The binder covers a patch of ribosomal protein S8 from Basidiomycota where a helix lies beside a strand. Small and aliphatic side chains make up much of this surface, and arginines line its edge. The binder is a helical miniprotein of 67 residues.

Target sequence: MPLHADLCTILQNASRARLRSIPIASTKDNLSILSILLQHGFIHNVVRGTQTGPSPILYTSASPAARRLWVDLKFRPDDRPVLEKMNVVSKPSRKLTMDKDELLRFATGRRAKFVKPLDMGEIGIVDCGKNGWWEVRDAIRRGYGGEVVARVS

Starting binder sequence: GEEEFSEEESEELFSKAMARAVARMPKAFASPELRSMSDSERQKFFKRMFASAYKEVQKEFLAEANQ

Structure prediction before any mutation:
């Protein structure tokens, strides 16, 4: 199973459990996903650290296996999580890629590749290969296609 | 002895244990007692769940390696 499937499970369930801060394995893919979530307001903050807590200084000296990304989860004033759902779209058993035109349909209320279109306020995360990881609309703007990794609402 | 996992295996072990632990939190959170916990108490409860899940996943990894 890919590590980002675990990330989807971790973020969704930790938010439901009202955990304010959680550690994530420090991988390039996880950082790319968390950066998009931060940019779109689904999480409050990301801080580099180790298993003992957030500490950018200790992160630098830690072995790669000991490095963590500490995520501050975001909640509304009524204590409902901002990140309510996060689901894997492309799976190893059924890899799902979309070109720019398919992404446009996906983002604008049309089905693409038999996947339910993004809802209002929902974002999609696309692995565009050598072009990096982008939210669906950002990928469209840049003319990129790629693997639709996850959807977040 | 000391169990040595590759960097990739260590990241997978940690992520799987985290996923398992947080998945168990919503079930426990249905309890009114857990819903009234302070953030600090909730984090301590989670640490115990993670420790348990970590041991489970570690045993599974070691069992798989011995096949």
């Amino acid at each position: 199973m890919p590590l980002h499937a675990d990330l989807c499970t971790i973020l969704q369930n930790a938010s439901r459990a009202r955990l304010r801060s959680i550690p994530i394995a420090s991988t390039k893919d996880n950082l790319s996903i968390l950066s998009i979530l931060l940019q779109h307001g689904f999480i409050h903050n990301v801080v580099r650290g180790t298993q003992t807590g957030p500490s950018p200084i200790l992160y630098t000296s830690a072995s790669p296996a000991a490095r963590r990304l500490w995520v501050d989860l975001k909640f509304r004033p009524d204590d409902r999580p901002v990140l309510e759902k996060m689901n894997v779209v492309s799976k190893p058993s059924r890899k799902l890629t979309m070109d720019k035109d398919e992404l446009l349909r996906f983002a604008t209320g049309r089905r693409a590749k038999f996947v339910k279109p993004l809802d209002m306020g929902e974002i999609g995360i696309v692995d565009c290969g050598k072009n990096g990881w982008w939210e669906v609309r950002d990928a469209i703007r840049r003319g990129y296609g790629g693997e639709v990794v996850a959807r977040v609402s | 002895g000391e169990e040595e996992f590759s960097e990739e295996e260590s990241e997978e072990l940690f992520s799987k244990a985290m996923a398992r632990a947080v998945a168990r939190m919503p079930k426990a959170f249905a309890s009114p007692e857990l819903r009234s916990m302070s953030d600090s108490e909730r984090q301590k409860f989670f640490k115990r769940m993670f420790a348990s899940a970590y041991k489970e996943v570690q045993k599974e990894f070691l069992a798989e390696a011995n096949q």

Every structure here is computed, and every effect comes from comparing predicted interfaces, not from measurement. Residues belong to the binder unless identified as the target's.

## Mutant 1: E7D and E11I

In the first helix, E7 rests on target P64, and E11 on target A25 and T27. With E7D and E11I, the binder is expected to bind more tightly. D7 now meets target A65, while I11 lies against target L3, T27 and A65. Isoleucine plausibly suits this largely nonpolar patch better than a carboxylate, although either substitution could contribute. Both enter the running best.

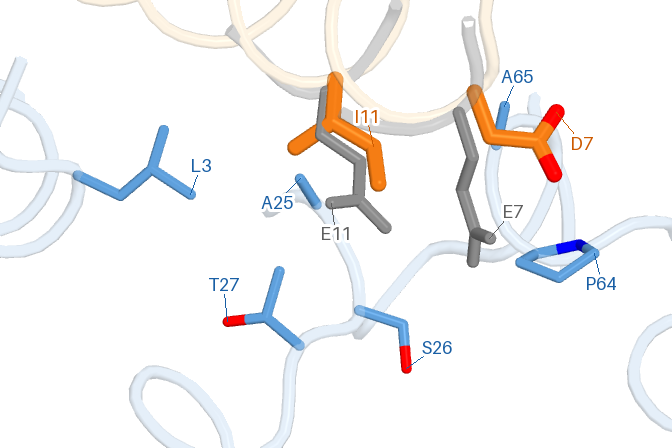
E11I and E7D near target L3, A25, T27, P64 and A65, with old side chains gray, new ones orange and target residues blue. These views use one predicted model apiece and draw its polar contacts as dashes; a bond that most other predictions lack is treated as absent in the text.

## Mutant 2: D7F and D39E

D7 touches target A65, and D39, in the third helix, forms a salt bridge with target R20. Taken together, D7F and D39E are predicted to be binding-neutral. F7 spans target P64 and A65, and E39 trades the salt bridge for a hydrogen bond to the backbone of target R20. Both positions seem tolerant, and neither substitution is kept.

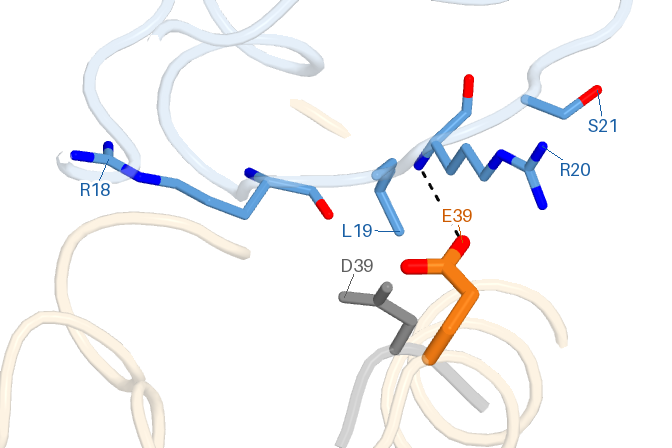
D39E beside target R18, L19, R20 and S21.

## Mutant 3: I11L and R42G

I11 contacts target L3, T27 and A65, while R42, in the third helix, lies against target R18. Versus the running best, the I11L/R42G mutant is predicted to be by far the weaker binder. L11 touches target A25 and A65 instead, and G42 makes no lasting contact. Altered packing, the missing arginine or glycine's tendency to loosen a helix could each be responsible.

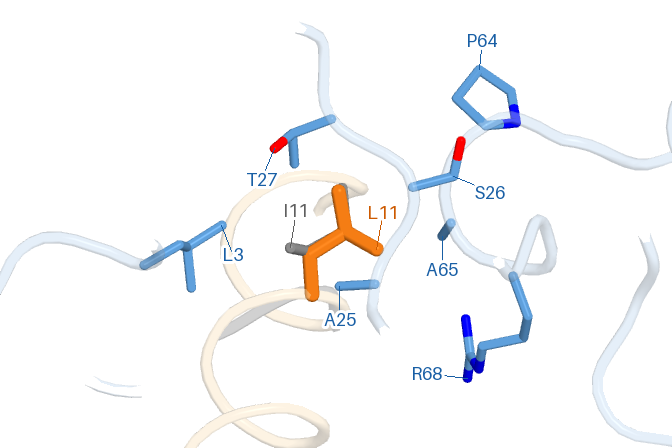
I11L among target L3, A25, T27 and A65.

## Mutant 4: M18V and A19Q

In the first helix, M18 contacts target I10 and P23, and A19 faces target D6, T9 and I10. The M18V/A19Q mutant is predicted to bind about as well as the running best, which stands. V18 meets target I10 and I22, Q19 keeps alanine's partners, and K16 gains a salt bridge to target D6 as S15 loses contact there. Gains and losses may cancel.

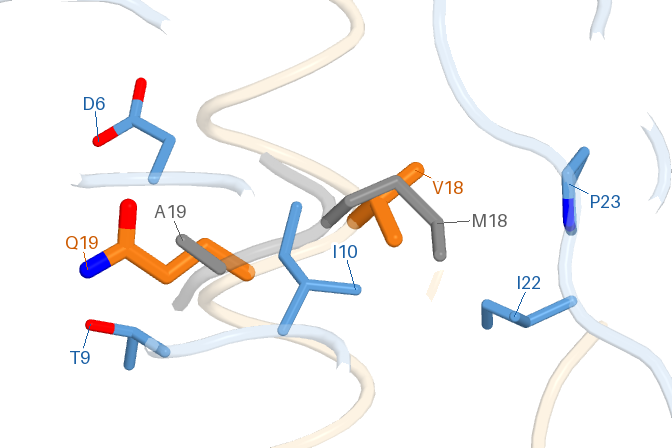
A19Q and M18V against target D6, T9, I10, I22 and P23.

## Mutant 5: D39Y and Q43A

D39 pairs with target R20, and nearby Q43 hydrogen-bonds to the backbone of target S21. With D39Y and Q43A, the binder is expected to bind about as tightly. Y39 still leans on target R20, but both polar interactions disappear. They may add little because water competes for such groups. The running best is unchanged.

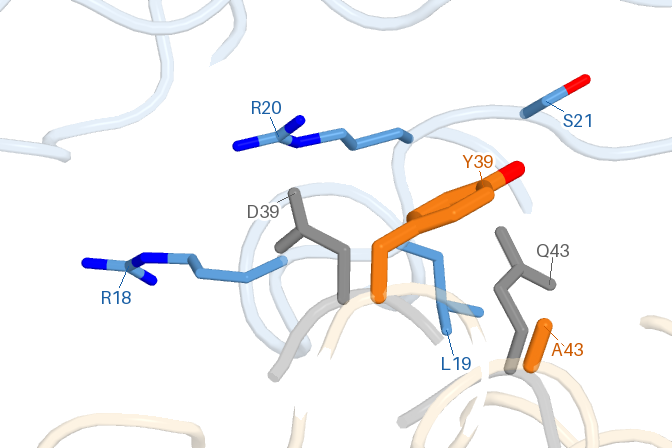
D39Y and Q43A alongside target R18, L19, R20 and S21.

## Mutant 6: I11A and F14W

I11 sits against target L3, T27 and A65, and one turn along, F14 covers target P23, I24, A25 and R68. As a pair, I11A and F14W are predicted to disfavor binding strongly. A11 only grazes target L3, and W14, despite its size, retains just target P23 and R68. Poorer packing at either position could explain the loss.

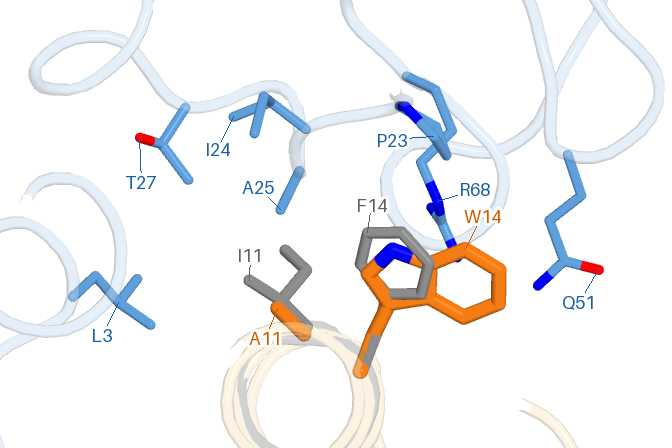
F14W and I11A with target L3, P23, I24, A25, T27 and R68.

## Mutant 7: E12D and F14M

E12 brushes target L3, while F14 lies across the target strand at P23 to A25 and reaches target R68. Against the running best, the E12D/F14M mutant is modelled as a much weaker binder. Both new residues keep the old partners, so contacts alone do not explain this. Since position 12 is peripheral, a reasonable inference is that flexible methionine replaces the flat ring poorly.

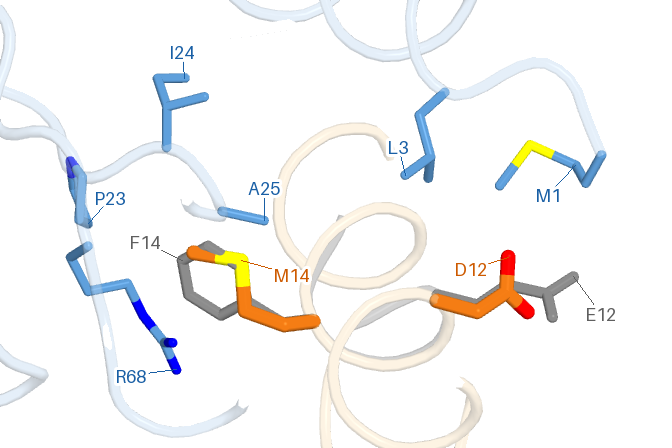
F14M and E12D near target M1, L3, P23, I24, A25 and R68.

## Mutant 8: E12R and D39N

E12 scarcely reaches target L3, whereas D39 is salt-bridged to target R20. The E12R/D39N mutant is predicted to bind about as avidly as the running best, and is not adopted. R12 skims target M1 and L3, and N39 touches target R20 without pairing charges. Neither acidic group seems essential.

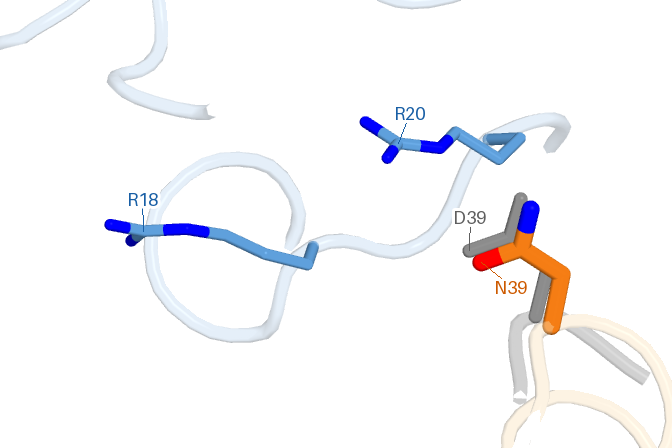
D39N next to target R18 and R20.

## Mutant 9: A19R and F46V

A19 nestles against target D6, T9 and I10, and F46, in the third helix, rests on target L19. With A19R and F46V, the binder is expected to bind far less tightly. R19 gains a salt bridge to target D6, but V46 hardly reaches target L19, and M25, D39 and R42 lose packing against target A17, R20 and R18, respectively. The new charge pair apparently cannot offset this wider disruption.

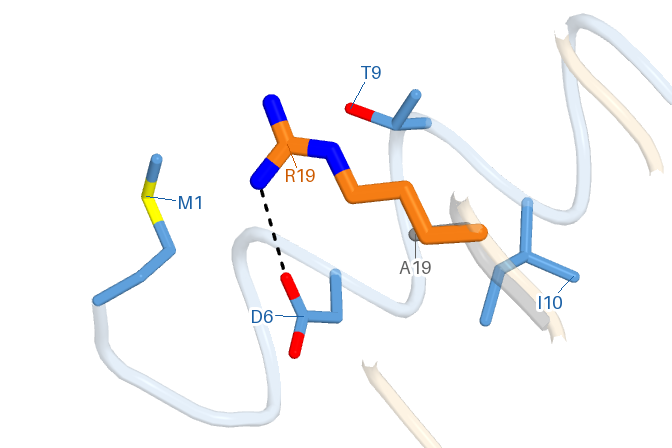
A19R facing target M1, D6, T9 and I10.

## Mutant 10: D7V and F14I

D7 meets target A65, and F14 spans target P23, I24, A25 and R68. In combination, D7V and F14I are computed to disfavor binding greatly. V7 only brushes target P64 and A65, and I14 keeps target R68 alone. Because position 7 has accepted quite different residues, the ring's lost packing on the strand is the likelier cause.

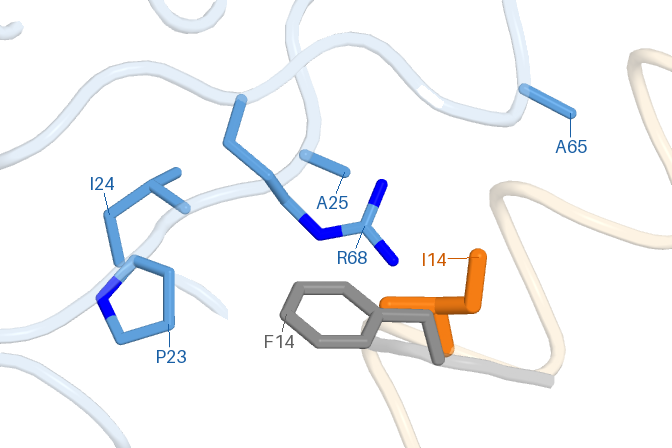
F14I with target P23, I24, A25, A65 and R68.

## Mutant 11: M18F and Q43I

M18 lies on target I10 and P23, and Q43 bonds to the backbone of target S21. Versus the running best, the M18F/Q43I mutant is expected to be the weaker binder. F18 adds target I22, I43 has no stable partner, and F14 loses target I24 and A25. Losing the Q43 bond is tolerated in mutant 5, so the trouble may be a second ring displacing F14.

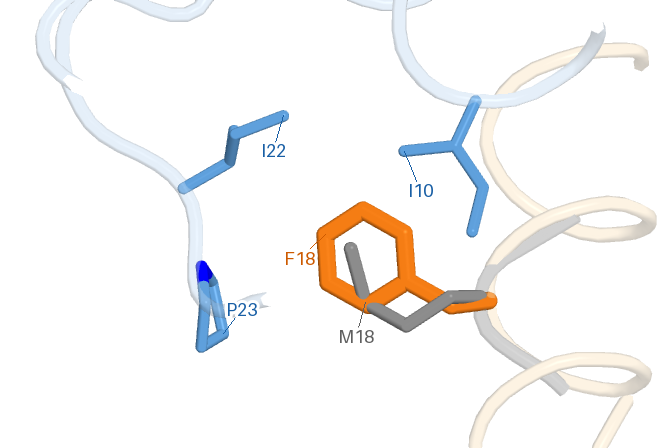
M18F against target I10, I22 and P23.

## Mutant 12: V22T and F29H

V22, in the first helix, contacts target I10, N13 and A14, while F29, in the following loop, grazes target A17 and R18. The V22T/F29H mutant is predicted to bind more avidly than the running best, and replaces it. T22 keeps valine's partners and H29 has no consistent contact, leaving the gain unexplained by contacts. Threonine's hydroxyl might suit the neighborhood of target N13.

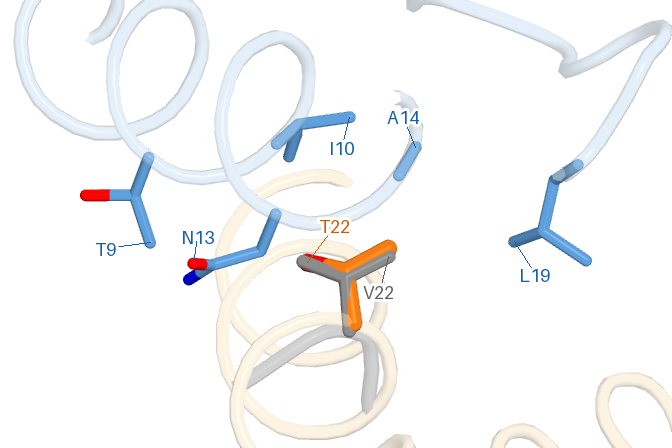
V22T among target T9, I10, N13, A14 and L19.

## Mutant 13: K16P and M18H

K16 lightly touches target D6, and M18 rests on target I10 and P23. Taken together, K16P and M18H are expected to disfavor binding severely. The binder can no longer be placed reliably on the target. Proline may disrupt the first helix, and polar histidine may fit poorly against a hydrophobic surface.

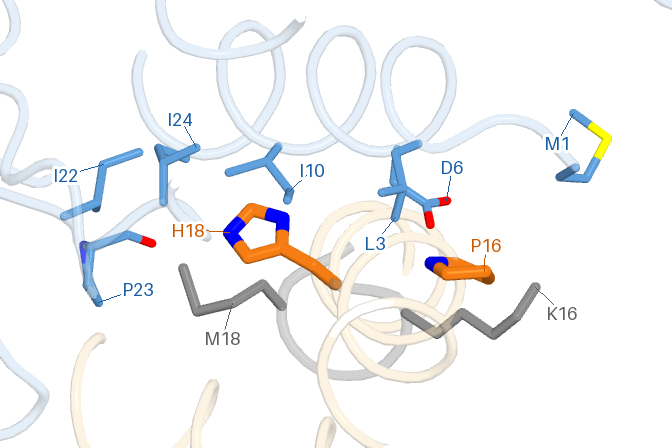
M18H and K16P, overlaid on the earlier design's pose, near target D6, I10, I22 and P23.

## Mutant 14: S15T and K27E

S15 touches target D6, and loop residue K27 lies against target R16, bringing positive charges together. Versus the running best, the S15T/K27E mutant is modelled as the stronger binder. T15 adds target L3, which I11 relinquishes, and E27 stays against target R16. K16 gains a salt bridge with target D6, A28 meets target A17, and H29 bonds to the backbone of target D79. Relieved repulsion and threonine's extra methyl may both help, and both substitutions are carried forward.

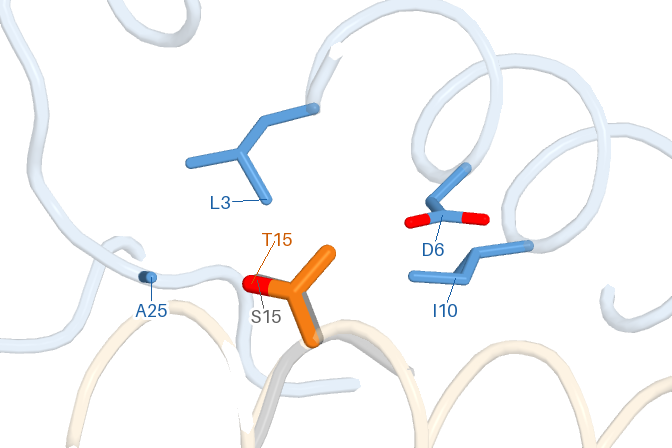
S15T beside target L3, D6, I10 and A25.

## Mutant 15: A23G and Q43N

A23, in the first helix, skims target N13, and Q43 bonds to the backbone of target S21. The A23G/Q43N mutant is predicted to bind about as well as the running best, which stays in place. G23 remains marginal, and N43 loses the bond and merely grazes target L19. That hydrogen bond again seems dispensable.

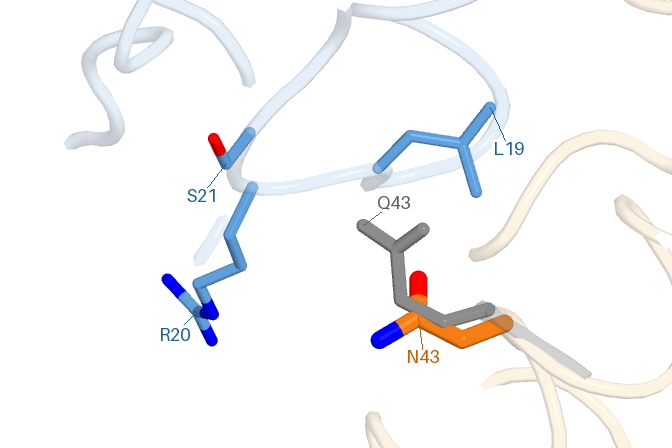
Q43N near target L19, R20 and S21.

## Mutant 16: A19V and D39Y

A19 contacts target D6, T9 and I10, and D39 now forms salt bridges with target R18 and R20. With A19V and D39Y, the binder is expected to bind less tightly. Y39 touches both arginines without charge pairing, V19 loses target T9, and T22 loses target I10, N13 and A14. D39Y is tolerated in mutant 5, so branched valine may be prying the helices apart, although the background has since changed.

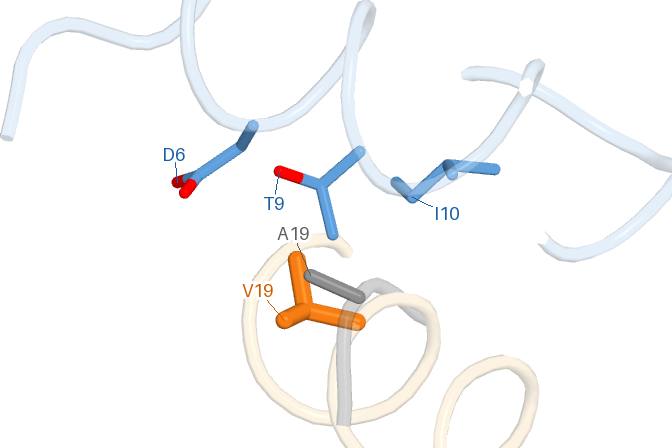
A19V facing target D6, T9 and I10.

## Mutant 17: I11F and R42W

I11 contacts target T27 and A65, and R42 lies against target R18 despite their like charges. Jointly, I11F and R42W are computed to disfavor binding strongly. F11 adds target P64, W42 only brushes target A17 and L19, and the binder shifts. T22 loses target N13 and A14, and E27 loses target R16. One or both rings may be too bulky for the previous arrangement.

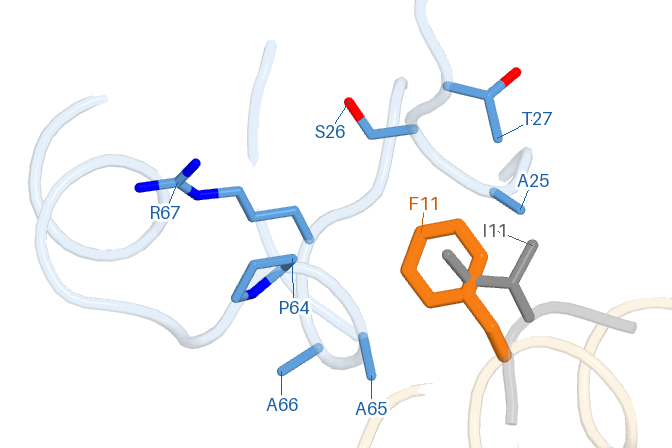
I11F among target A25, T27, P64 and A65.

## Mutant 18: A28L and F46L

Loop residue A28 shares a backbone hydrogen bond with target R16 and touches target A17 and R18, while F46 rests on target L19. The A28L/F46L mutant is predicted to bind less avidly than the running best. L46 keeps its partner, but L28 disengages, H29 loses its bond to target D79, and T22 loses some packing. A larger residue at 28 may prevent the loop's close approach, though F46L could also contribute.

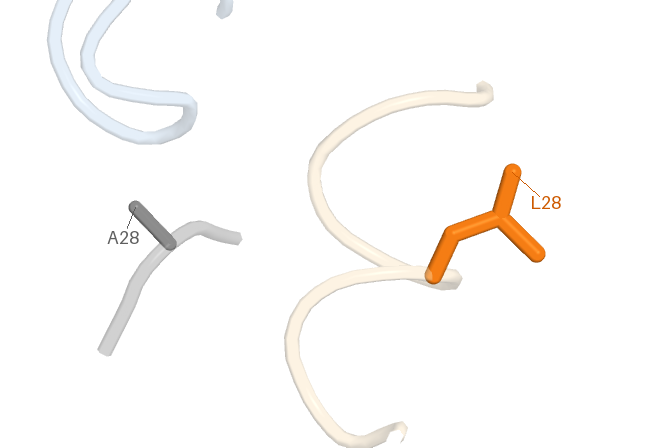
A28L, with the old binder overlaid on the new pose and no target residue near enough to draw.

## Mutant 19: F14Y and K59A

F14 covers target P23, I24, A25 and R68, whereas K59, in the third helix, has no stable target contact. Versus the running best, the F14Y/K59A mutant is expected to be the weaker binder. Y14 hydrogen-bonds to the backbone of target P23 but loses target I24, while M25 loses target L19 and H29 loses target D79. A59 remains uninvolved, which suggests that accommodating the hydroxyl costs more than its bond returns.

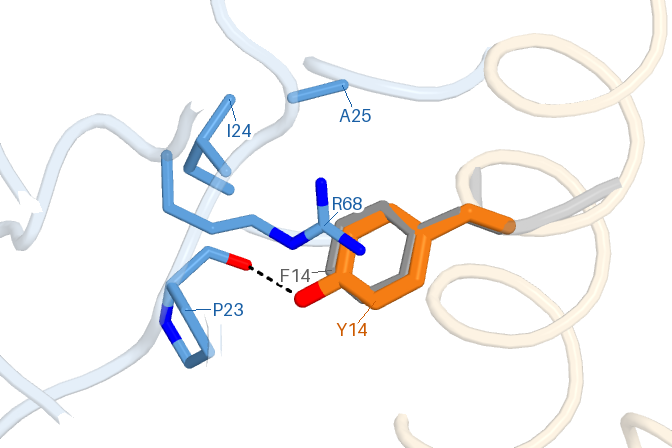
F14Y against target P23, I24, A25 and R68.

## The final design

The best design is mutant 14, which carries E7D, E11I, S15T, V22T, K27E and F29H. It is predicted to bind far better than the starting binder, through a confidently modelled interface.

Final sequence: GEEEFSDEESIELFTKAMARATARMPEAHASPELRSMSDSERQKFFKRMFASAYKEVQKEFLAEANQ

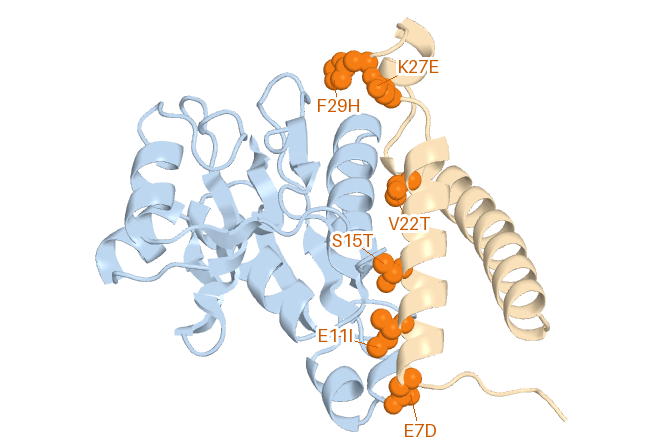
The final complex, with the target pale blue, the binder pale orange and side chains that differ from the start as orange spheres.

The predictions favor a binder that lays one closely fitting helical face across this target: isoleucine at 11, phenylalanine at 14 over the target strand, a nonaromatic hydrophobic residue at 18, alanine at 19 (glutamine is tolerated alongside M18V), and threonines at 15 and 22. In the loop, they favor glutamate over lysine at 27 beside target R16, a small residue at 28, and histidine at 29 near target D79. In the third helix, they favor keeping R42 and F46 against target R18 and L19. Positions 7, 12, 39 and 43 seem more permissive.

Because every mutant changes two residues, these preferences remain inferences. On that basis, the predictions argue against replacing F14, even with another aromatic residue, against adding a ring at 11 or 18 or bulk at 28, and against placing proline within the first helix. A new salt bridge or hydrogen bond is not expected to help when it comes at the expense of close packing.